# Shaping a Nanobody Against a Bacterial Redox-Active Protein

Our starting design was a 116-residue nanobody with no reliably defined position on its target, a bacterial redox-active protein of the C_GCAxxG_C_C family. Every structure and binding effect here was predicted by computation, not measured.

The target sequence: MDRRQAITKIIGMTGASAGALMLSHPALAVTNADGQWQLSLGESLAYAKIDPMVAARNAYEAGNGCMYQVFHGIVSTLAQSDSPDADKFAQIPTAMAQYGYGGILGEGTICGNINAAGMLLNFLSINGEPAKTLLMPIGRFYEETVLPFRDTAFLDGIGANTEELIAKVGDPTIANSPLCHASVTNWAKANGKTAKDKGERCSELSASLAYQIALMLNQAMDGEDVVAMYPFSDTVSECKACHTPADDFGHSVASNMECDTCHGGH

The starting nanobody: EVQLVESGGGLVQPGRSLTLSCAASGFTISNARAGWYRQAPGKQRELVAAIANEYTYYADSVKGRFTISRDNAKNSIYLQMNSLRPEDTALYYCAAYDFRTAREYWGQGTQVTVSS

Predicted structure:
């Protein structure tokens, strides 16, 4: 047992005086009440390759909301990996990610699967490099892939290959948006179901994204250039030619999203 | 046009080995979850083995006897079947699931018969 006490305010300082500007900024190790490690602001943990099917099964079995399922599914798999930081992954309080269910507490906003990817990528390093650029290809996969996965190998791998569960999911669909609202509504409409019926569909969607995120992280670990399978439409580049982050005519845009999901053109 | 073509089936004695092959055309097998399925007369089709990148999965009934592998240069997957038993007698299918399109492709099947 680590004998360090939990410290909620430790910032690594080697400066000589209180209230002065810091003279050096060593990396901080933050510990909980039992002196166990806690993730520090700006700290990164080393990724190691994991089995995408194991991550998917862990996500499915975890339940309790799409963001938690993806985040916990991958983190708990990394806790059992060859990562030099496996013991740190085991100490991440993944329950905090439950808030992302239903597009943040049921509000239908950003899908918890994408939100989980963002949380992961914010503290992962791959071969010593930041992983944050992977969010765009993960998001594009979510938006444009017919999901969840329906093949027998996947359903057997997560333990969902029964007539009852297959019927609850029905036909897979395209979200065409990063929003949970759009994903669920497109699915419910296509299947003659309601949003109340989404439980099994959303659990298998989260398992599918845990699989794909792990696959893409493994590809990056192998040095592959992980590019979007579904690049943005020409509409996005046409709009952004004028609607830039620096546009000062009151219509500036800072986004990486399909535009016509929500906007009409001129 | 997507095609999966199985080969290597036949009649064998119990305890012997066979290698099944599945050649894919019309898509890249390395970007898919691919596998072998079998269907015995009067039974439902069942997963035998699957492979995605470097990860493999096996039905409990074949673990330790069967090995799935992939050759990306030949765009092919293989099933090495050792220590064959009469209960392995079935029509064996190759299948591949394309993650990009959510489409599953099936071969026509190759017969494996294990009898003394």

Residues are numbered sequentially along each chain, not by an antibody scheme. All changes were to the nanobody, whose binding loops are CDR1, CDR2 and CDR3. Each candidate was built from, and compared with, the best design so far.

## 1. R33F/Y57M/F99P/A102G

We begin with R33F/Y57M/F99P/A102G, which spanned all three loops and lowered predicted affinity. Neither this candidate nor the start settled into a dependable pose, so contacts could not explain the drop. The start was kept.

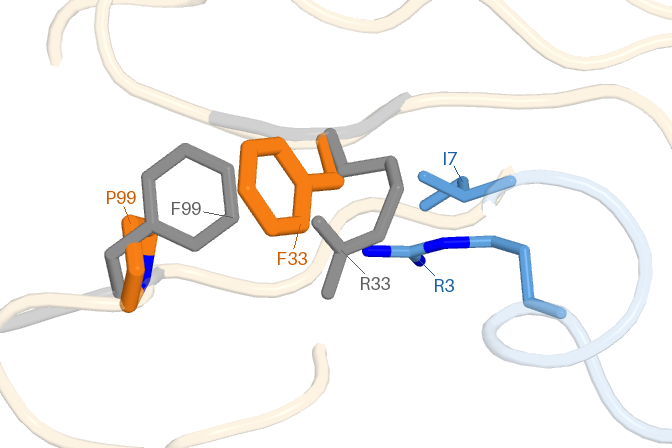
R33F/F99P near target Arg3 and Ile7, with the old binder overlaid on the new pose, old side chains gray, new ones orange and target residues blue. The close-ups each come from a single predicted structure, whose polar contacts are dashed; the description keeps to bonds found in a majority of the models.

## 2. R33M/A52Y/F99Y/A102L

R33M/A52Y/F99Y/A102L was also predicted to weaken binding. It removed a positive charge from CDR1 and added bulk to the other loops, but placement remained uncertain, and the start stood.

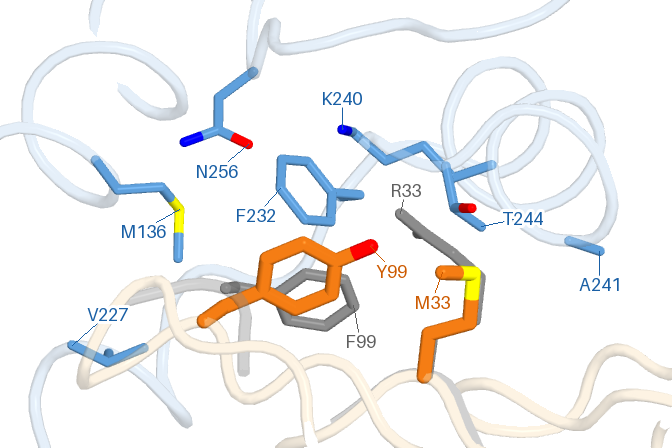
F99Y/R33M near target Met136, Phe232 and Lys240, with the old binder overlaid on the new pose.

## 3. A52E/N53W

With A52E/N53W in CDR2, predicted affinity was far higher, and both changes were carried forward. A defined pose emerged: binder Glu52 hydrogen-bonded to and rested against target Tyr211, while binder Trp53 lay across target Leu215, Gln219 and Glu224. Together, the longer side chains plausibly anchored the loop on a target helix.

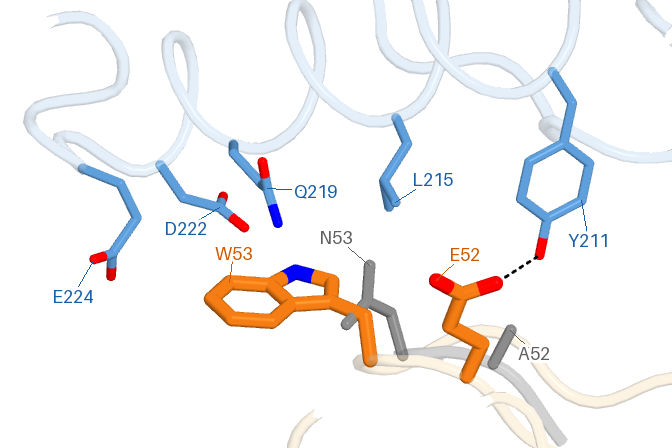
A52E/N53W beside target Tyr211, Leu215, Gln219 and Glu224.

## 4. A32F/Y57L

A32F/Y57L was predicted to strengthen binding and became the best design so far. Binder position 32 made no lasting target contact in either form. Binder Tyr57 had touched target Met53 and hydrogen-bonded to Tyr211, whereas leucine only grazed Met53, Ala153 and Gly157. Binder Glu104 also lost its hold on target Thr152. These thinner contacts left the gain unexplained.

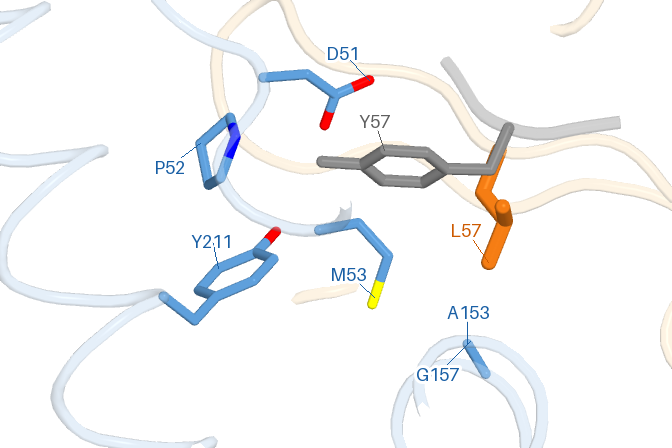
Y57L among target Met53, Ala153, Gly157 and Tyr211.

## 5. W53R/L57F

W53R/L57F left predicted affinity about the same and was not kept. Like the tryptophan, binder Arg53 lay against target Leu215 and Gln219, and it formed a salt bridge with Glu224. Binder Phe57 met target Met53 and Tyr211. Packing lost by binder Arg33 and Glu52 may have offset these additions.

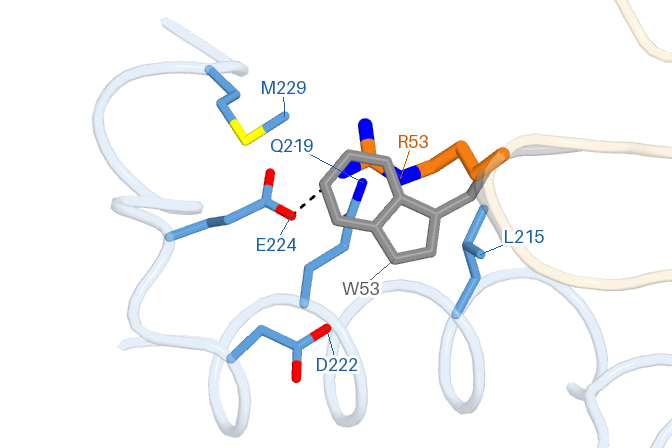
W53R beside target Leu215, Gln219 and Glu224.

## 6. R33K/Y55W

Predicted affinity was far lower with R33K/Y55W, which was discarded. Binder Lys33 kept arginine's salt bridge to target Asp151 but lost its packing against Asp151, Phe154 and Tyr211, suggesting that charge alone was insufficient. Binder Trp55 lost tyrosine's hydrogen bond to target Asn218, and neighboring Glu54 lost its salt bridge to target Lys49. Either change could have been responsible.

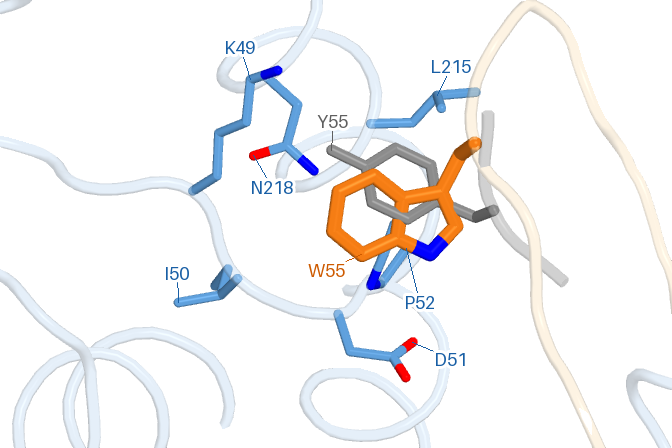
Y55W among target Lys49, Ile50, Pro52 and Asn218.

## 7. F32A/E52H/W53L/L57M

F32A/E52H/W53L/L57M raised predicted affinity, making it the best design so far. Binder His52 preserved the hydrogen bond to target Tyr211, and the smaller binder Leu53 touched only target Leu215. Binder Met57 settled against target Met53, Ala153 and Gly157, which leucine had merely brushed, perhaps because its flexible chain reached further.

Binder position 32 still had no steady partner, while binder Glu104 regained a hydrogen bond to the backbone of target Thr152. No single change could be credited.

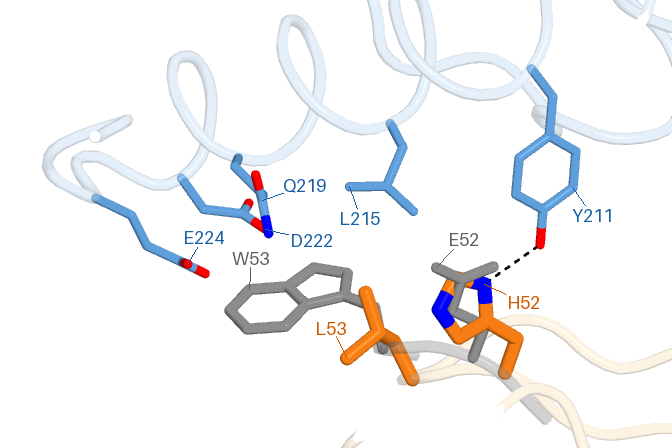
E52H/W53L beside target Tyr211, Leu215 and Gln219.

## 8. R33Q/L53N

R33Q/L53N was predicted to weaken binding greatly and was dropped. The pose became uncertain. Binder Arg33 had paired with target Asp151, hydrogen-bonded to Tyr211 and lain against Ala153 and Phe154. Neutral glutamine could not supply that salt bridge, and asparagine probably suited hydrophobic target Leu215 less than leucine had.

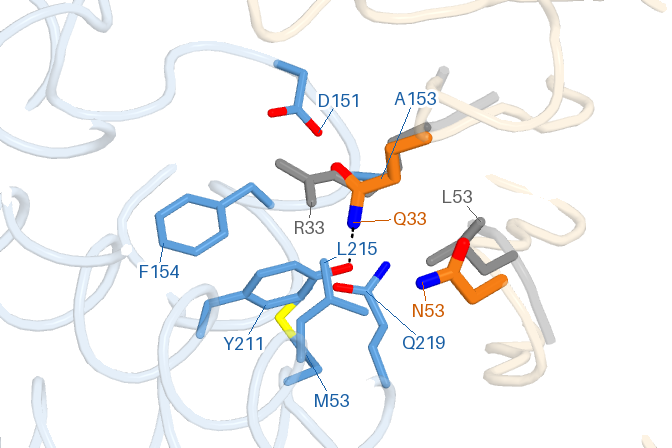
R33Q/L53N with target Asp151, Phe154, Tyr211 and Leu215.

## 9. M57L/R100K

After M57L/R100K, predicted affinity was essentially unchanged, so the best design so far stayed. Binder Leu57 again only skimmed target Met53, Ala153 and Gly157, suggesting that methionine's closer fit was not essential. Binder position 100 hardly reached target Val146 with either side chain.

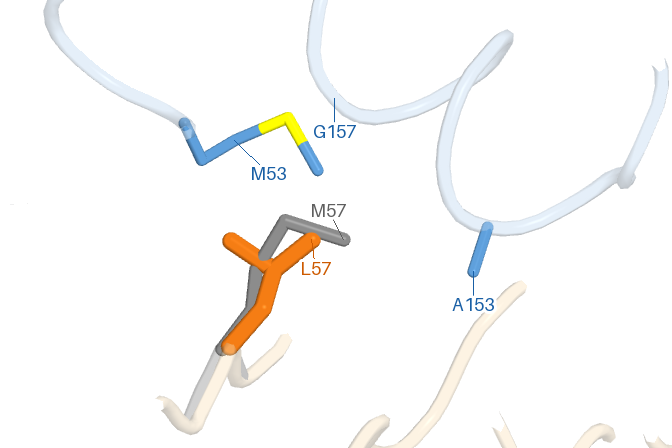
M57L facing target Met53, Ala153 and Gly157.

## 10. R33Y/Y97K

R33Y/Y97K gave a much lower predicted affinity and was set aside, with no dependable pose remaining. In CDR3, Tyr97 had lain along the target loop of Phe149, Arg150 and Asp151, hydrogen-bonding to the Arg150 backbone. Replacing both that ring and binder Arg33 probably removed two grips on one loop.

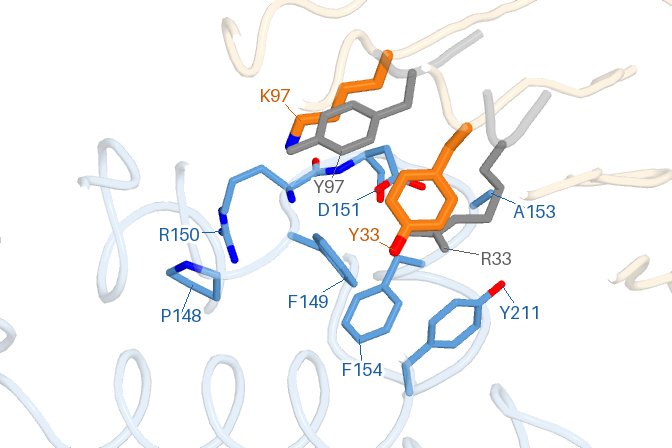
R33Y/Y97K with target Phe149, Arg150, Asp151 and Tyr211.

## 11. R33K/E104V

For R33K/E104V, predicted affinity was far lower, and neither change was kept. The nanobody could no longer be placed reliably. Binder Glu104 had hydrogen-bonded to both the side chain and backbone of target Thr152, which valine's side chain could not do. Lysine, meanwhile, lacked arginine's broad, flat tip.

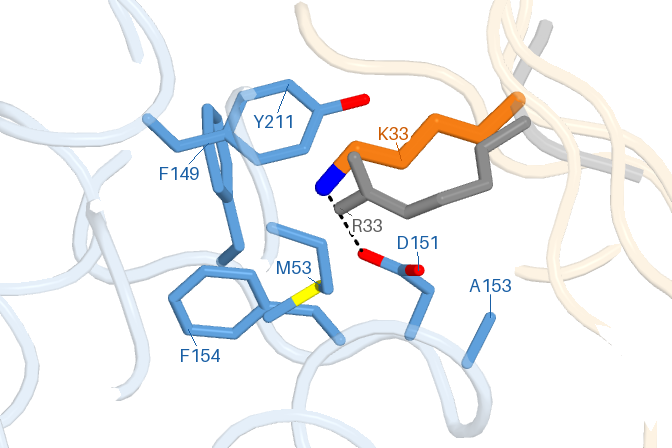
R33K near target Asp151, Ala153, Phe154 and Tyr211.

## 12. A50S/A102K

A50S/A102K was predicted to weaken binding sharply and went no further. Binder Ser50, like alanine, scarcely met target Ala153. Binder Lys102 traded alanine's contact with target Val146 for a hydrogen bond to Thr145, while binder Tyr97 lost its bond to target Arg150. The long lysine may have disturbed CDR3, though serine could also have contributed.

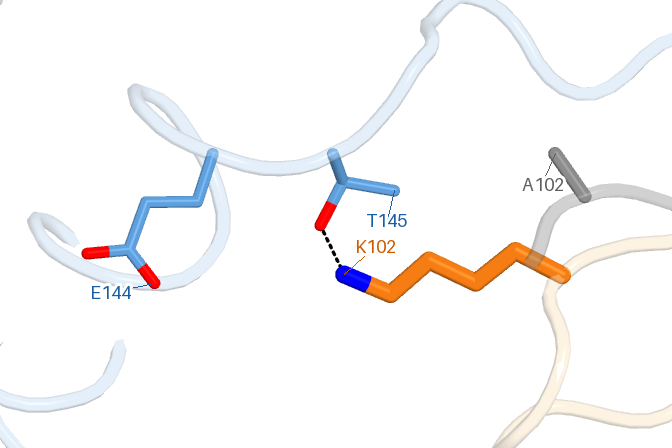
A102K near target Glu144 and Thr145, with the old binder overlaid on the new pose.

## 13. A34L/M57E

With A34L/M57E, predicted affinity was lower, so the candidate was dropped. Binder Glu57 still touched target Met53 but lost Ala153 and Gly157, a largely nonpolar patch that may disfavor a charge. Binder position 34 had no steady target contact before or after, although its added bulk could have acted indirectly.

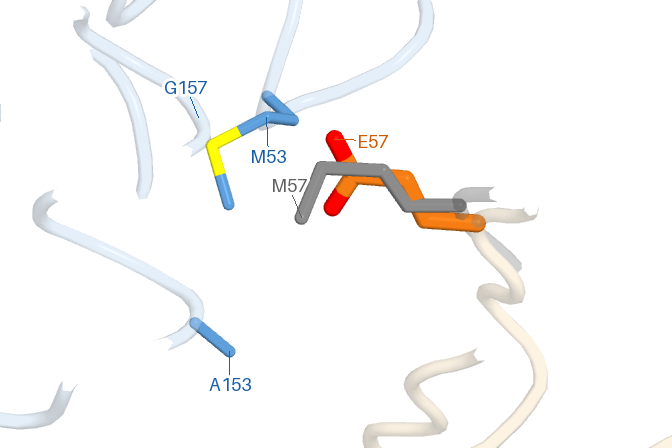
M57E facing target Met53, Ala153 and Gly157.

## 14. R33K/E104L

R33K/E104L lowered predicted affinity greatly and was discarded. Again the pose was unresolved. Leucine's side chain, like valine's, could not replace glutamate's hydrogen bonds to target Thr152, but its effect could not be separated from losing binder Arg33.

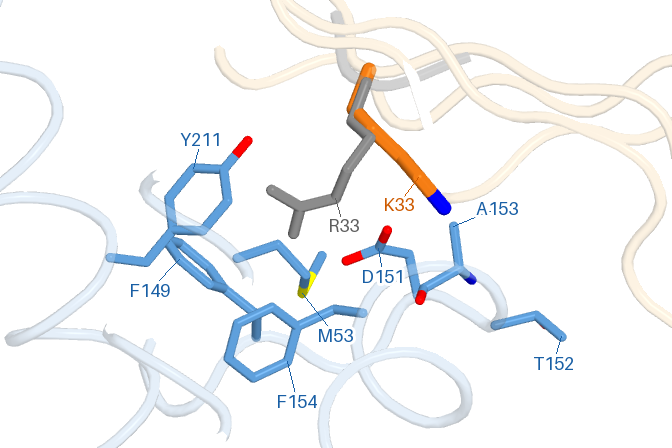
R33K near target Asp151, Thr152 and Tyr211, with the candidate overlaid on the earlier design's pose.

## 15. L53K/M57Q/R100K/A102G

Predicted affinity held roughly level with L53K/M57Q/R100K/A102G, which was not adopted. Binder Gln57 exchanged methionine's packing for a hydrogen bond to the backbone of target Ala153. Binder Lys53 only brushed target Leu215 and Gln219, and binder Lys100 and Gly102 grazed target Val146. These positions appeared to allow some variety.

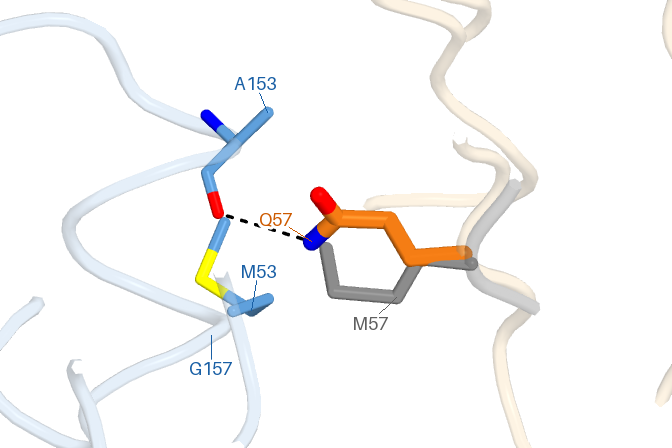
M57Q facing target Met53, Ala153 and Gly157.

## 16. A102N/E104Y

A102N/E104Y was predicted to weaken binding substantially and was not kept. Binder Asn102 retained contact with target Val146 and added Pro172. Binder Tyr104 rested on target Asp151 but lost the hydrogen bonds to Thr152. Those bonds may have mattered more than relieving glutamate's repulsion from Asp151, although the two changes were not separated.

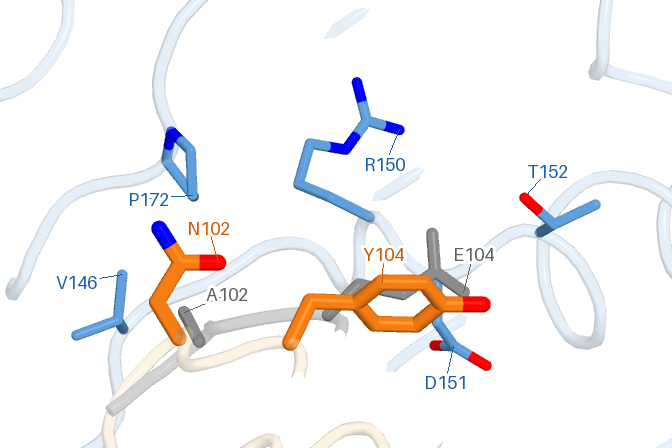
A102N/E104Y among target Val146, Asp151, Thr152 and Pro172.

## What this target wants from a binder

Candidate 7 was the best overall. It differed from the start by A52H/N53L/Y57M, with a confidently modelled interface and far higher predicted affinity.

Its sequence: EVQLVESGGGLVQPGRSLTLSCAASGFTISNARAGWYRQAPGKQRELVAAIHLEYTMYADSVKGRFTISRDNAKNSIYLQMNSLRPEDTALYYCAAYDFRTAREYWGQGTQVTVSS

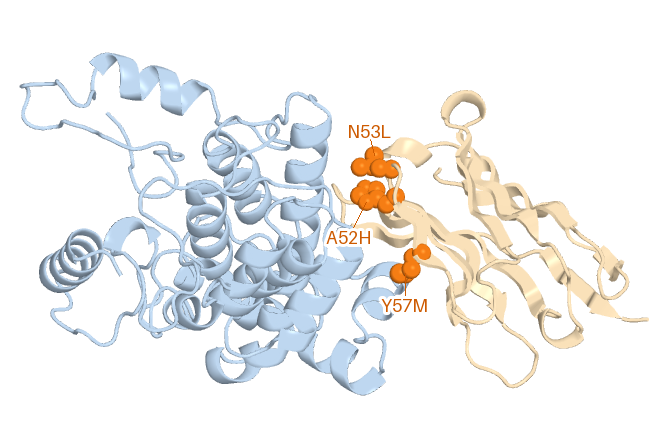
The final complex, with the target pale blue, the binder pale orange and side chains differing from the start as orange spheres.

The predictions favored a firm hold on the target stretch from Phe149 to Phe154. On the binder, that meant arginine at 33 for charge and packing, tyrosine at 97 for ring contact and a backbone hydrogen bond, and glutamate at 104 to accept hydrogen bonds from target Thr152. Every candidate replacing one of these had lower predicted affinity, though always alongside other changes. Framework Tyr37 and Leu47 added nearby contacts.

In CDR2, the predictions favored a hydrogen-bonding histidine or glutamate at 52 for target Tyr211, and a side chain at 53 long enough to reach target Leu215. Binder Glu54 paired with target Lys49, and binder Tyr55 bonded to target Asn218. Binder position 57 accepted uncharged methionine, leucine or glutamine, while 102 in CDR3 fared best when small.

The changes to avoid, judging from these combinations, included even lysine at 33, tryptophan at 55, a negative charge at 57, larger polar residues at 102 and hydrophobic or aromatic ones at 104.